Reading a minibinder against a DUF1320 family protein, one mutation at a time

The target is a DUF1320 family protein from Magnetococcales, and the sequence shown may be just one domain of it: MSYATTEQLLQWFGAAEVCEVAVPDDQVPIVAALLRLALAGQHDDSYSAAEWQAADAALLRIQTALQEAQHLMDSYLASRYPLPLSETVVNASPLPRMCATMALALLHDNRLPKALAQRQQQVLEWLQSLSAGKVELAPLLAQSGRVANGPEFVSGLRLFNHDTLRTFMR

The binder is a minibinder of 66 residues, and this is the first parent sequence: DDDDDDDDDEEEKKYEKFMAMFMDYLMEFPAEENPEEYAAFQAYFENFKESFERVLERRRRRKKKK

Here is the predicted structure of the unmutated complex.
């Protein structure tokens, strides 16, 4: 599984826009409602066979882009983090949003809008800083989740710093 | 002059860019539909602010050493 799901990508960036970039050039255009039905596995007679084919092709491209984005992100994470990361660490981090951003950029290919290109560059810079140890993913959150996971969750988040900072929460 | 101060300046600028990026993510997050995920990302952002404070601390100590 990727760090992001197809549903998250549609939710964050808008299903209509994702449909426009995900449908292959040699397929018929589709509406977002059809893509969501195909995602749910609810193929029926409401749309033509060509439309269902285009929706399924778009889903494959989305899923492929999400997997490629995850593999790229893993290449930066592997130097400092044991992979695979737990679902808890992933979902408490910016990884899902970054993965969806990278996947959307891949779907745009050579027609990447300037705003998305800037977001893609920011993600890549963060990943490089993570690989170099200049920023941290939430490894202390994962460790705190294994040792102590109480109502004072903020104190667990502060544990990835110095021990003095850990006692700071008291 | 072109290696020590530039590295600290570059790291601080990267943290500022990351802060802006994460604020954009929070503002765009569908919090009403995903309250637990939103809370988790808010907590991550708070931890990232602590990391930024450590970057500023290291920069202060490095300049003091010079």
């Amino acid at each position: 599984m990727s760090y992001a799901t197809t549903e998250q990508l549609l939710q964050w960036f808008g299903a209509a826009e994702v449909c426009e970039v995900a449908v292959p050039d040699d397929q018929v255009p589709i509406v977002a409602a059809l893509l969501r039905l195909a995602l749910a596995g609810q193929h029926d007679d409401s749309y033509s066979a060509a439309e269902w084919q285009a929706a399924d092709a778009a889903l494959l491209r989305i899923q492929t882009a999400l997997q490629e984005a995850q593999h790229l992100m893993d290449s930066y994470l592997a130097s400092r983090y044991p992979l695979p990361l737990s679902e808890t660490v992933v979902n408490a981090s910016p990884l899902p949003r970054m993965c969806a951003t990278m996947a959307l950029a891949l779907l745009h290919d050579n027609r990447l809008p300037k705003a998305l290109a800037q977001r893609q560059q920011q993600v890549l810079e963060w990943l490089q800083s993570l690989s170099a140890g200049k920023v941290e993913l939430a490894p202390l959150l994962a460790q705190s989740g294994r040792v102590a996971n109480g109502p004072e969750f903020v104190s667990g988040l502060r544990l990835f710093n110095h021990d003095t900072l850990r006692t700071f929460m008291r | 002059d072109d290696d020590d101060d530039d590295d600290d300046d570059e790291e601080e600028k990267k943290y500022e860019k990351f802060m802006a990026m994460f604020m954009d993510y929070l503002m765009e997050f569908p919090a009403e539909e995903n309250p637990e995920e939103y809370a988790a990302f808010q907590a991550y952002f708070e931890n990232f602010k602590e990391s930024f404070e450590r970057v500023l601390e290291r920069r202060r100590r490095r300049k003091k050493k010079k």

Both the structures and the verdicts on binding described here come out of structure prediction; none of them has been measured.

What happens when Phe41, on the binder's helix 2, becomes serine? F41S is predicted to be strongly deleterious, ranking far lower than the parent sequence. In the parent, Phe41 packs against the target's Ser93 and Pro94. With serine there, the prediction no longer settles on a trustworthy placement for the binder, so no new contacts can be read. A likely reason is size and polarity: serine is small and polar, and offers little to a proline surface that a large aromatic ring had been covering. The parent stays as it was.

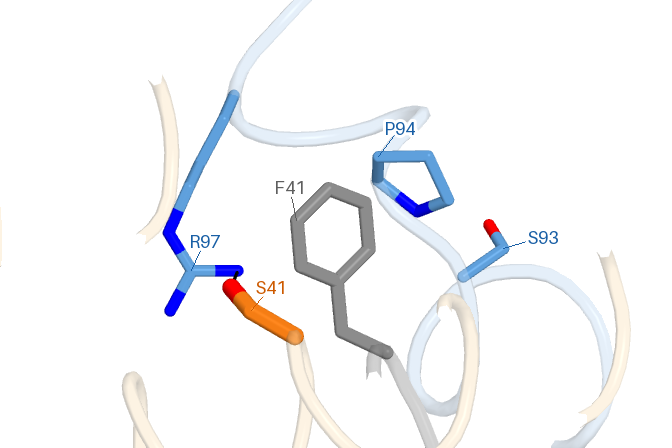
Close-up of F41S, with the old side chain in gray, the new one in orange and the target's Ser93, Pro94 and Arg97 in blue. These views use one predicted model apiece and draw its polar contacts as dashes; the description keeps to bonds found in a majority of the models.

Could the loop after helix 1 carry a tyrosine in place of Pro30? P30Y ranks far lower than the parent sequence and is predicted to be clearly deleterious. Pro30 rests on the target's Gln11 and Trp12, and once it is replaced the modelled complex loses its confident arrangement. Tyrosine is much bulkier than proline and brings a hydroxyl group, so it may simply not fit where the compact proline sat. This round alone can't say whether size or polarity matters more. The mutation is not kept.

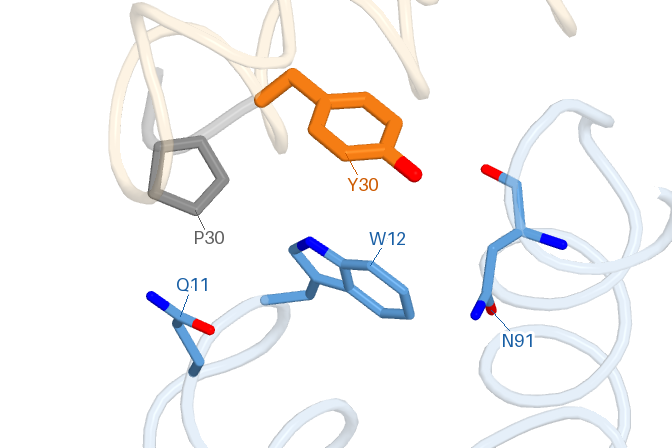
Close-up of P30Y, laid onto the parent's pose, with the target's Gln11, Trp12 and Asn91.

Does phenylalanine, a bulky ring without the hydroxyl, do any better at the same loop position? P30F is also predicted to be strongly deleterious, far below the parent. The starting contacts are the same, Pro30 against the target's Gln11 and Trp12, and again no reliable pose emerges. Since the greasy ring fares as badly as the one with a hydroxyl, polarity is unlikely to be the main problem. The inference that fits both rounds is that a large aromatic side chain is a poor substitute for proline here. Pro30 remains.

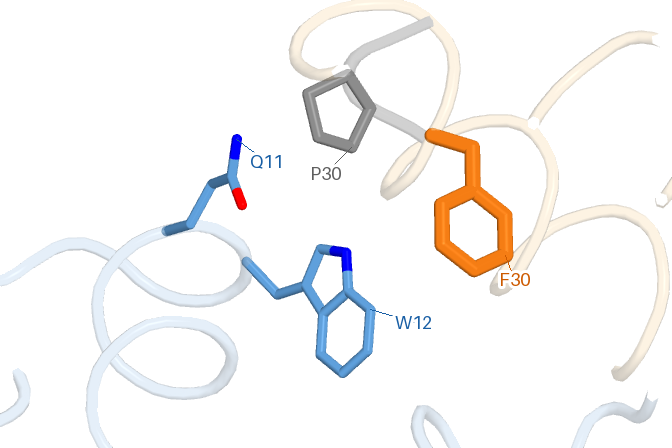
Close-up of P30F, laid onto the parent's pose, with the target's Gln11 and Trp12.

What if the charge at Glu28, near the end of helix 1, is reversed? E28K ranks far lower, a strongly deleterious change by prediction. Glu28 forms salt bridges with the target's Arg97 and Arg119. Lysine carries a positive charge, so it would repel those arginines where glutamate attracts them, and that probably explains why the predicted binding mode falls apart. The parent sequence keeps its glutamate.

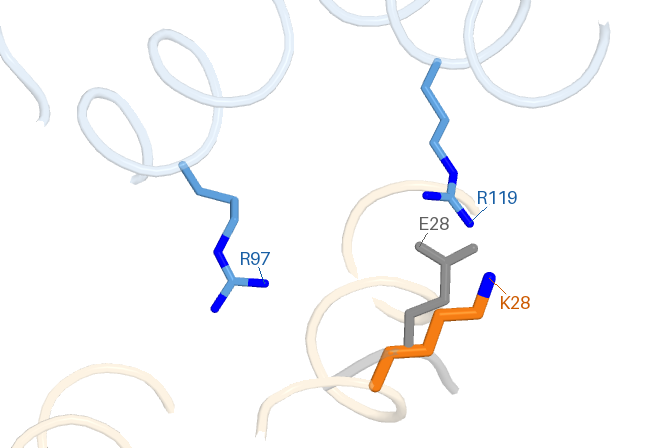
Close-up of E28K, with the target's Arg97 and Arg119.

Back on helix 2, can leucine stand in for Phe41? F41L is predicted to be deleterious, ranking lower than the parent, though the drop is smaller than the one seen with serine. The contacts at stake are still those with the target's Ser93 and Pro94, and the prediction again gives no dependable pose. Leucine is nonpolar like phenylalanine but smaller and not aromatic. Taken with the serine result, this suggests that being greasy helps but isn't enough, and that the size or the aromatic character of phenylalanine counts too. Phe41 stays.

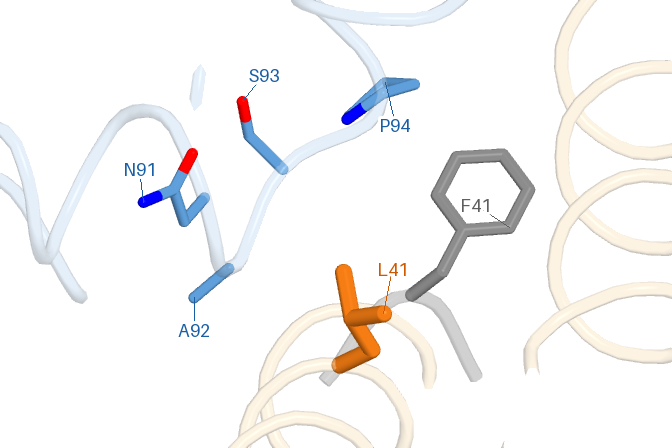
Close-up of F41L, with the target's Asn91, Ala92, Ser93 and Pro94.

How does isoleucine perform in place of Tyr44, also on helix 2? Y44I ranks far lower and is predicted to be markedly deleterious. Tyr44 does two jobs in the parent: it packs on the target's Pro94 and Leu137, and its side chain hydrogen-bonds to the backbone of Glu136. Isoleucine could offer some nonpolar contact, but it has neither the aromatic ring nor a group able to make that hydrogen bond. Either loss might account for the collapse of the predicted pose, and this mutation can't separate them. It is set aside.

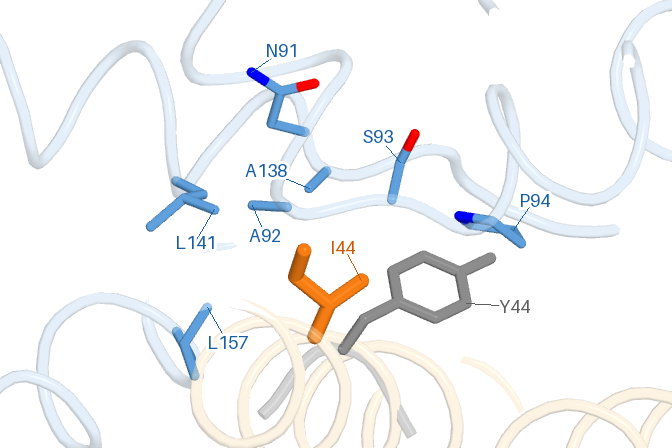
Close-up of Y44I, laid onto the parent's pose, with the target's Asn91, Ala92, Ser93, Pro94, Ala138, Leu141 and Leu157.

Does it matter if Asn47, further along helix 2, gains a slightly longer side chain? N47Q is predicted to be deleterious, ranking lower than the parent sequence. That is hard to account for, because Asn47 makes no lasting contact with the target in the parent, and glutamine carries the same amide group. The variant has no well-defined pose to consult either. The contacts don't explain this one, and the parent is unchanged.

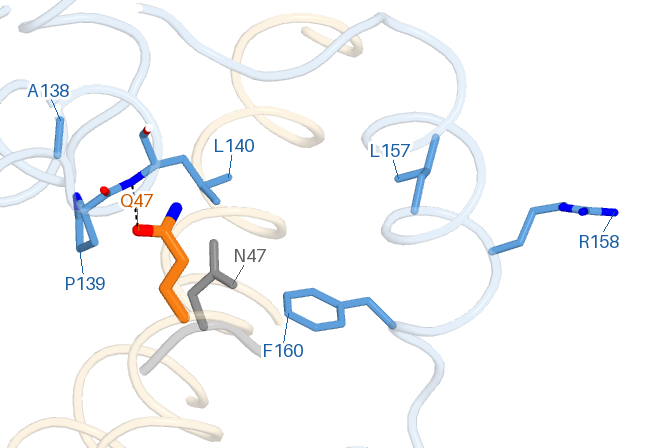
Close-up of N47Q, with the target's Ala138, Pro139, Leu140, Leu157, Arg158 and Phe160.

And if the side chain at position 47 is removed altogether? N47G ranks far lower, a heavier predicted penalty than glutamine brought. Asn47 still has no steady partner on the target, so there is no contact whose loss could be blamed. The binder's placement becomes uncertain all the same. An effect on the binder itself is possible, but nothing in the contacts demonstrates it. Asn47 stays where it is.

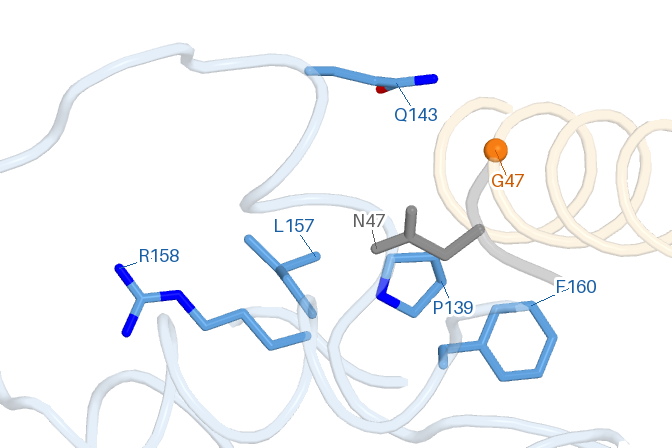
Close-up of N47G, with the target's Pro139, Gln143, Leu157, Arg158 and Phe160.

What does a negative charge do at Met21, in the middle of helix 1? M21E is predicted to be deleterious and ranks below the parent. Met21 packs against the target's Met98, Gln122, Val123 and Trp126, a largely nonpolar set of neighbors. Glutamate is charged, and burying a charge among such residues without a positive partner is costly, which probably explains the loss of a confident pose. The methionine is retained.

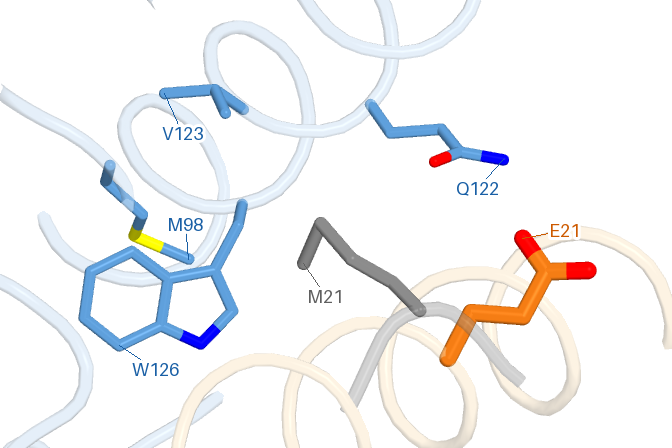
Close-up of M21E, laid onto the parent's pose, with the target's Met98, Gln122, Val123 and Trp126.

Can histidine replace Phe29, the loop residue just before Pro30? F29H ranks far lower and is predicted to be strongly deleterious. This is a surprise if one looks only at contacts, since Phe29 does no more than graze the target's Trp12 in the parent. Histidine keeps an aromatic ring but is more polar, so the position may depend on a nonpolar side chain. The slight contact is thin evidence for that, and the prediction offers no clear pose for the variant. Phe29 is kept.

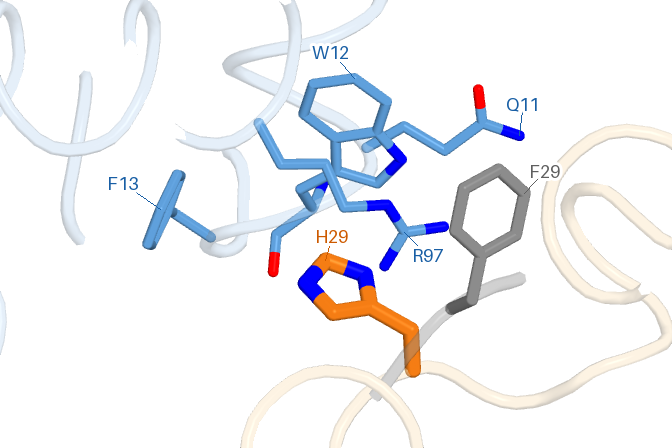
Close-up of F29H, with the target's Gln11, Trp12, Phe13 and Arg97.

What about the same kind of swap, phenylalanine to histidine, at position 18 on helix 1? F18H ranks far higher than the parent sequence and is predicted to be strongly beneficial. Phe18 packs on the target's Glu125, Trp126, Ser129 and Val135. His18 keeps the first three of these neighbors, gives up Val135, and gains a hydrogen bond to Ser129. The plausible reading is that a polar aromatic ring suits this mixed surface, still packing while also satisfying a polar partner. Contacts shift elsewhere too: the binder's Asn34 now hydrogen-bonds to the target's Gln11, Asn47 packs on Pro139, and Phe41 loses its contact with Ser93. F18H is carried forward, so the parent sequence now has His18.

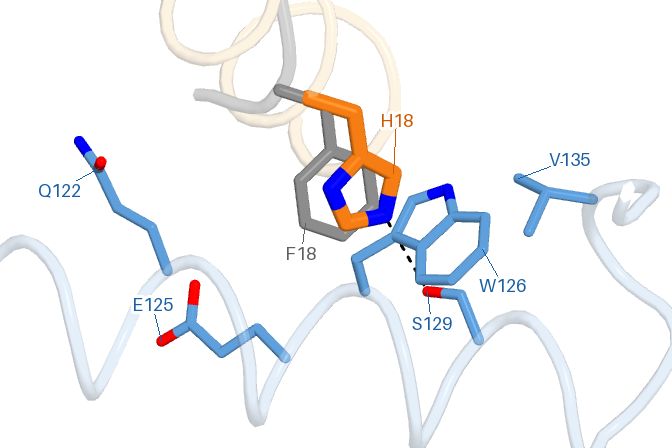
Close-up of F18H, with the target's Gln122, Glu125, Trp126, Ser129 and Val135.

With His18 in place, how does N47G fare? It is again predicted to be strongly deleterious, far below the new parent. This time Asn47 has something to lose, as it packs on the target's Pro139 and Leu157, and glycine has no side chain with which to do the same. That may contribute, but it can't be the whole story, because the same mutation ranked far lower when Asn47 had no steady contact at all. No confident pose survives, and the parent keeps its asparagine.

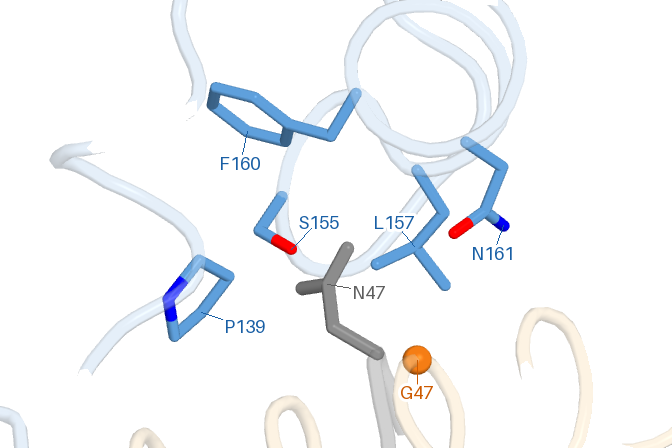
Close-up of N47G, laid onto the parent's pose, with the target's Pro139, Ser155, Leu157, Phe160 and Asn161.

Would an acid at position 25 of helix 1 be better than the tyrosine there? Y25E ranks higher and is predicted to be beneficial, though the gain is more modest than the one from F18H. Tyr25 packs on the target's Pro94, Arg97 and Met98. Glu25 trades that packing for salt bridges with Arg97 and Arg119, the same arginines that Glu28 engages. Opposite charges facing each other likely explain the gain. The whole pose also shifts: the binder's Phe29 now packs on Arg97, Glu37 packs on Trp12, and Asn34 moves its hydrogen bond from Gln11 to Trp12. Some of the benefit could come from these changes. Y25E joins F18H in the parent sequence.

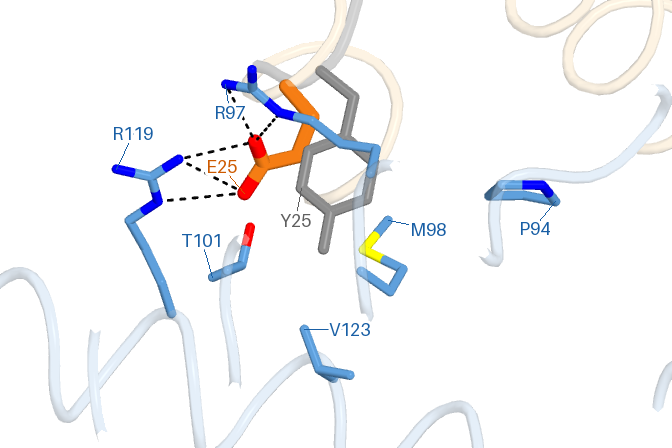
Close-up of Y25E, with the target's Pro94, Arg97, Met98, Thr101, Arg119 and Val123.

Does the charge on Lys14, toward the start of helix 1, matter? K14N is predicted to be neutral, ranking about level with the parent. Lys14 only brushes the target's Ser129. Asn14 hydrogen-bonds to that serine, and the binder's Lys17 now also packs on Glu125. These look like improvements on paper, yet the ranking barely moves, a reminder that an added hydrogen bond need not bring a predicted gain. The mutation isn't adopted.

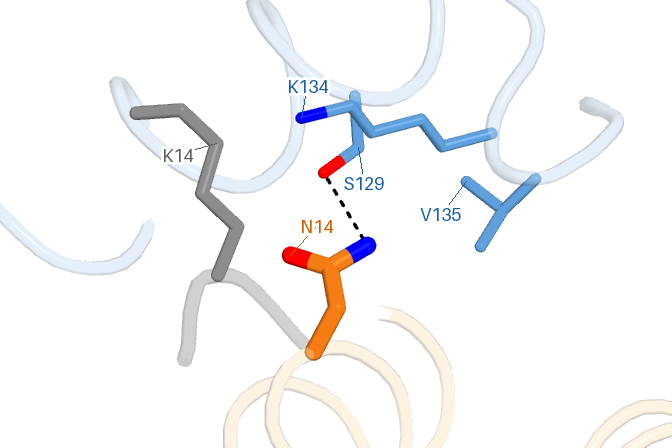
Close-up of K14N, with the target's Ser129, Lys134 and Val135.

Is methionine, nonpolar and flexible, an acceptable replacement for Phe29? F29M ranks far lower than the parent sequence, a strongly deleterious prediction. Phe29 now packs on the target's Trp12 and Arg97, and the methionine variant has no dependable pose. Histidine kept the aromaticity but not the nonpolar character; methionine does the reverse. Both fail in the predictions, which suggests the loop needs the two qualities together, as phenylalanine supplies them.

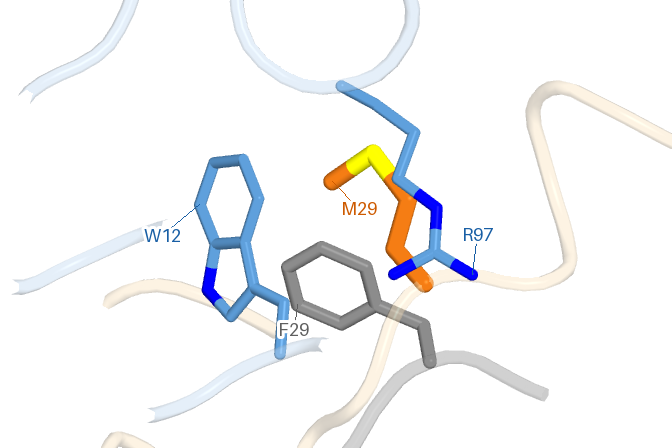
Close-up of F29M, laid onto the parent's pose, with the target's Trp12 and Arg97.

What is the hydroxyl of Tyr44 worth? Y44F, which removes it and leaves the ring, is predicted to be strongly deleterious and ranks far lower. In the parent, Tyr44 packs on the target's Ser93, Pro94, Leu137 and Pro139, and its side chain hydrogen-bonds to the backbone of Glu136. Phenylalanine could keep much of the packing but can't make that hydrogen bond. Its loss is the likeliest reason the pose is no longer confident, and it fits the earlier isoleucine result, where the bond was lost as well. Tyr44 stays.

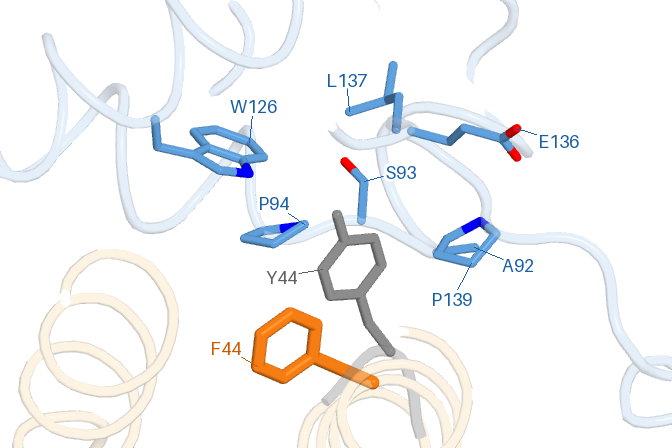
Close-up of Y44F, laid onto the parent's pose, with the target's Ala92, Ser93, Pro94, Trp126, Glu136, Leu137 and Pro139.

Does turning Glu50, late in helix 2, into leucine add useful greasy surface? E50L is predicted to be neutral, with no real change in rank. Glu50 has only a marginal contact with the target's Leu141 and Ala142, and Leu50 finds no steady contact at all. A nonpolar side chain near nonpolar residues helps only if it actually reaches them, and here little is lost or gained. The parent sequence is left alone.

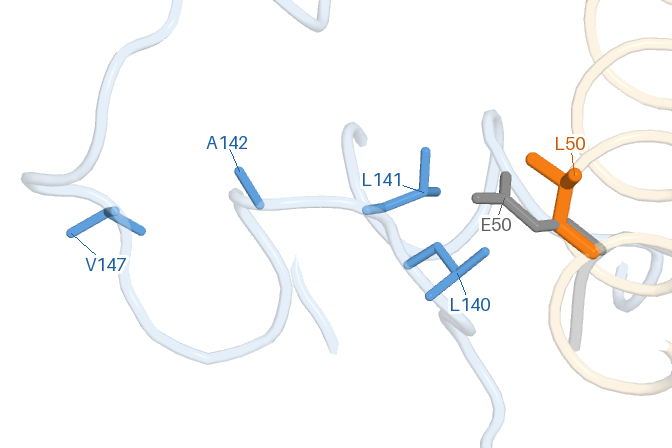
Close-up of E50L, with the target's Leu140, Leu141, Ala142 and Val147.

The best design overall is therefore the parent carrying F18H and Y25E, which is predicted to rank far higher than the starting sequence: DDDDDDDDDEEEKKYEKHMAMFMDELMEFPAEENPEEYAAFQAYFENFKESFERVLERRRRRKKKK

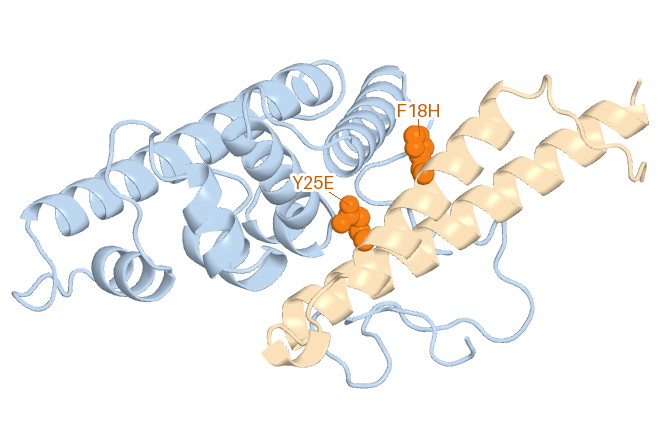
The whole final complex, with the target in pale blue, the binder in pale orange and the side chains that differ from the start as orange spheres.

What does this target want from a binder? The predictions favor acids facing its Arg97 and Arg119. Glutamate does well at both 25 and 28, and lysine at 28 is strongly disfavored. Beside that charged patch, the surface around Met98, Val123 and Trp126 calls for a nonpolar side chain such as Met21, and an acid there is disfavored. An acid is thus only as good as its neighbors. Near Ser129, a ring that can also hydrogen-bond, as His18 does, is preferred to a purely greasy one.

On helix 2, position 41 favors a large aromatic side chain against Pro94, with leucine and serine both falling short. Position 44 favors tyrosine, whose ring packs while its hydroxyl group reaches the backbone of Glu136. In the loop, Phe29 and the compact Pro30 are best left alone, since every replacement tried ranks far lower. Asn47 also looks worth keeping, though the contacts don't show why. Positions 14 and 50 tolerate the changes tried, which makes them less promising places to seek gains. The broad lesson is to match each side chain to what it faces: charge to opposite charge, greasy to greasy, and a hydrogen-bonding group where the target has a partner to offer.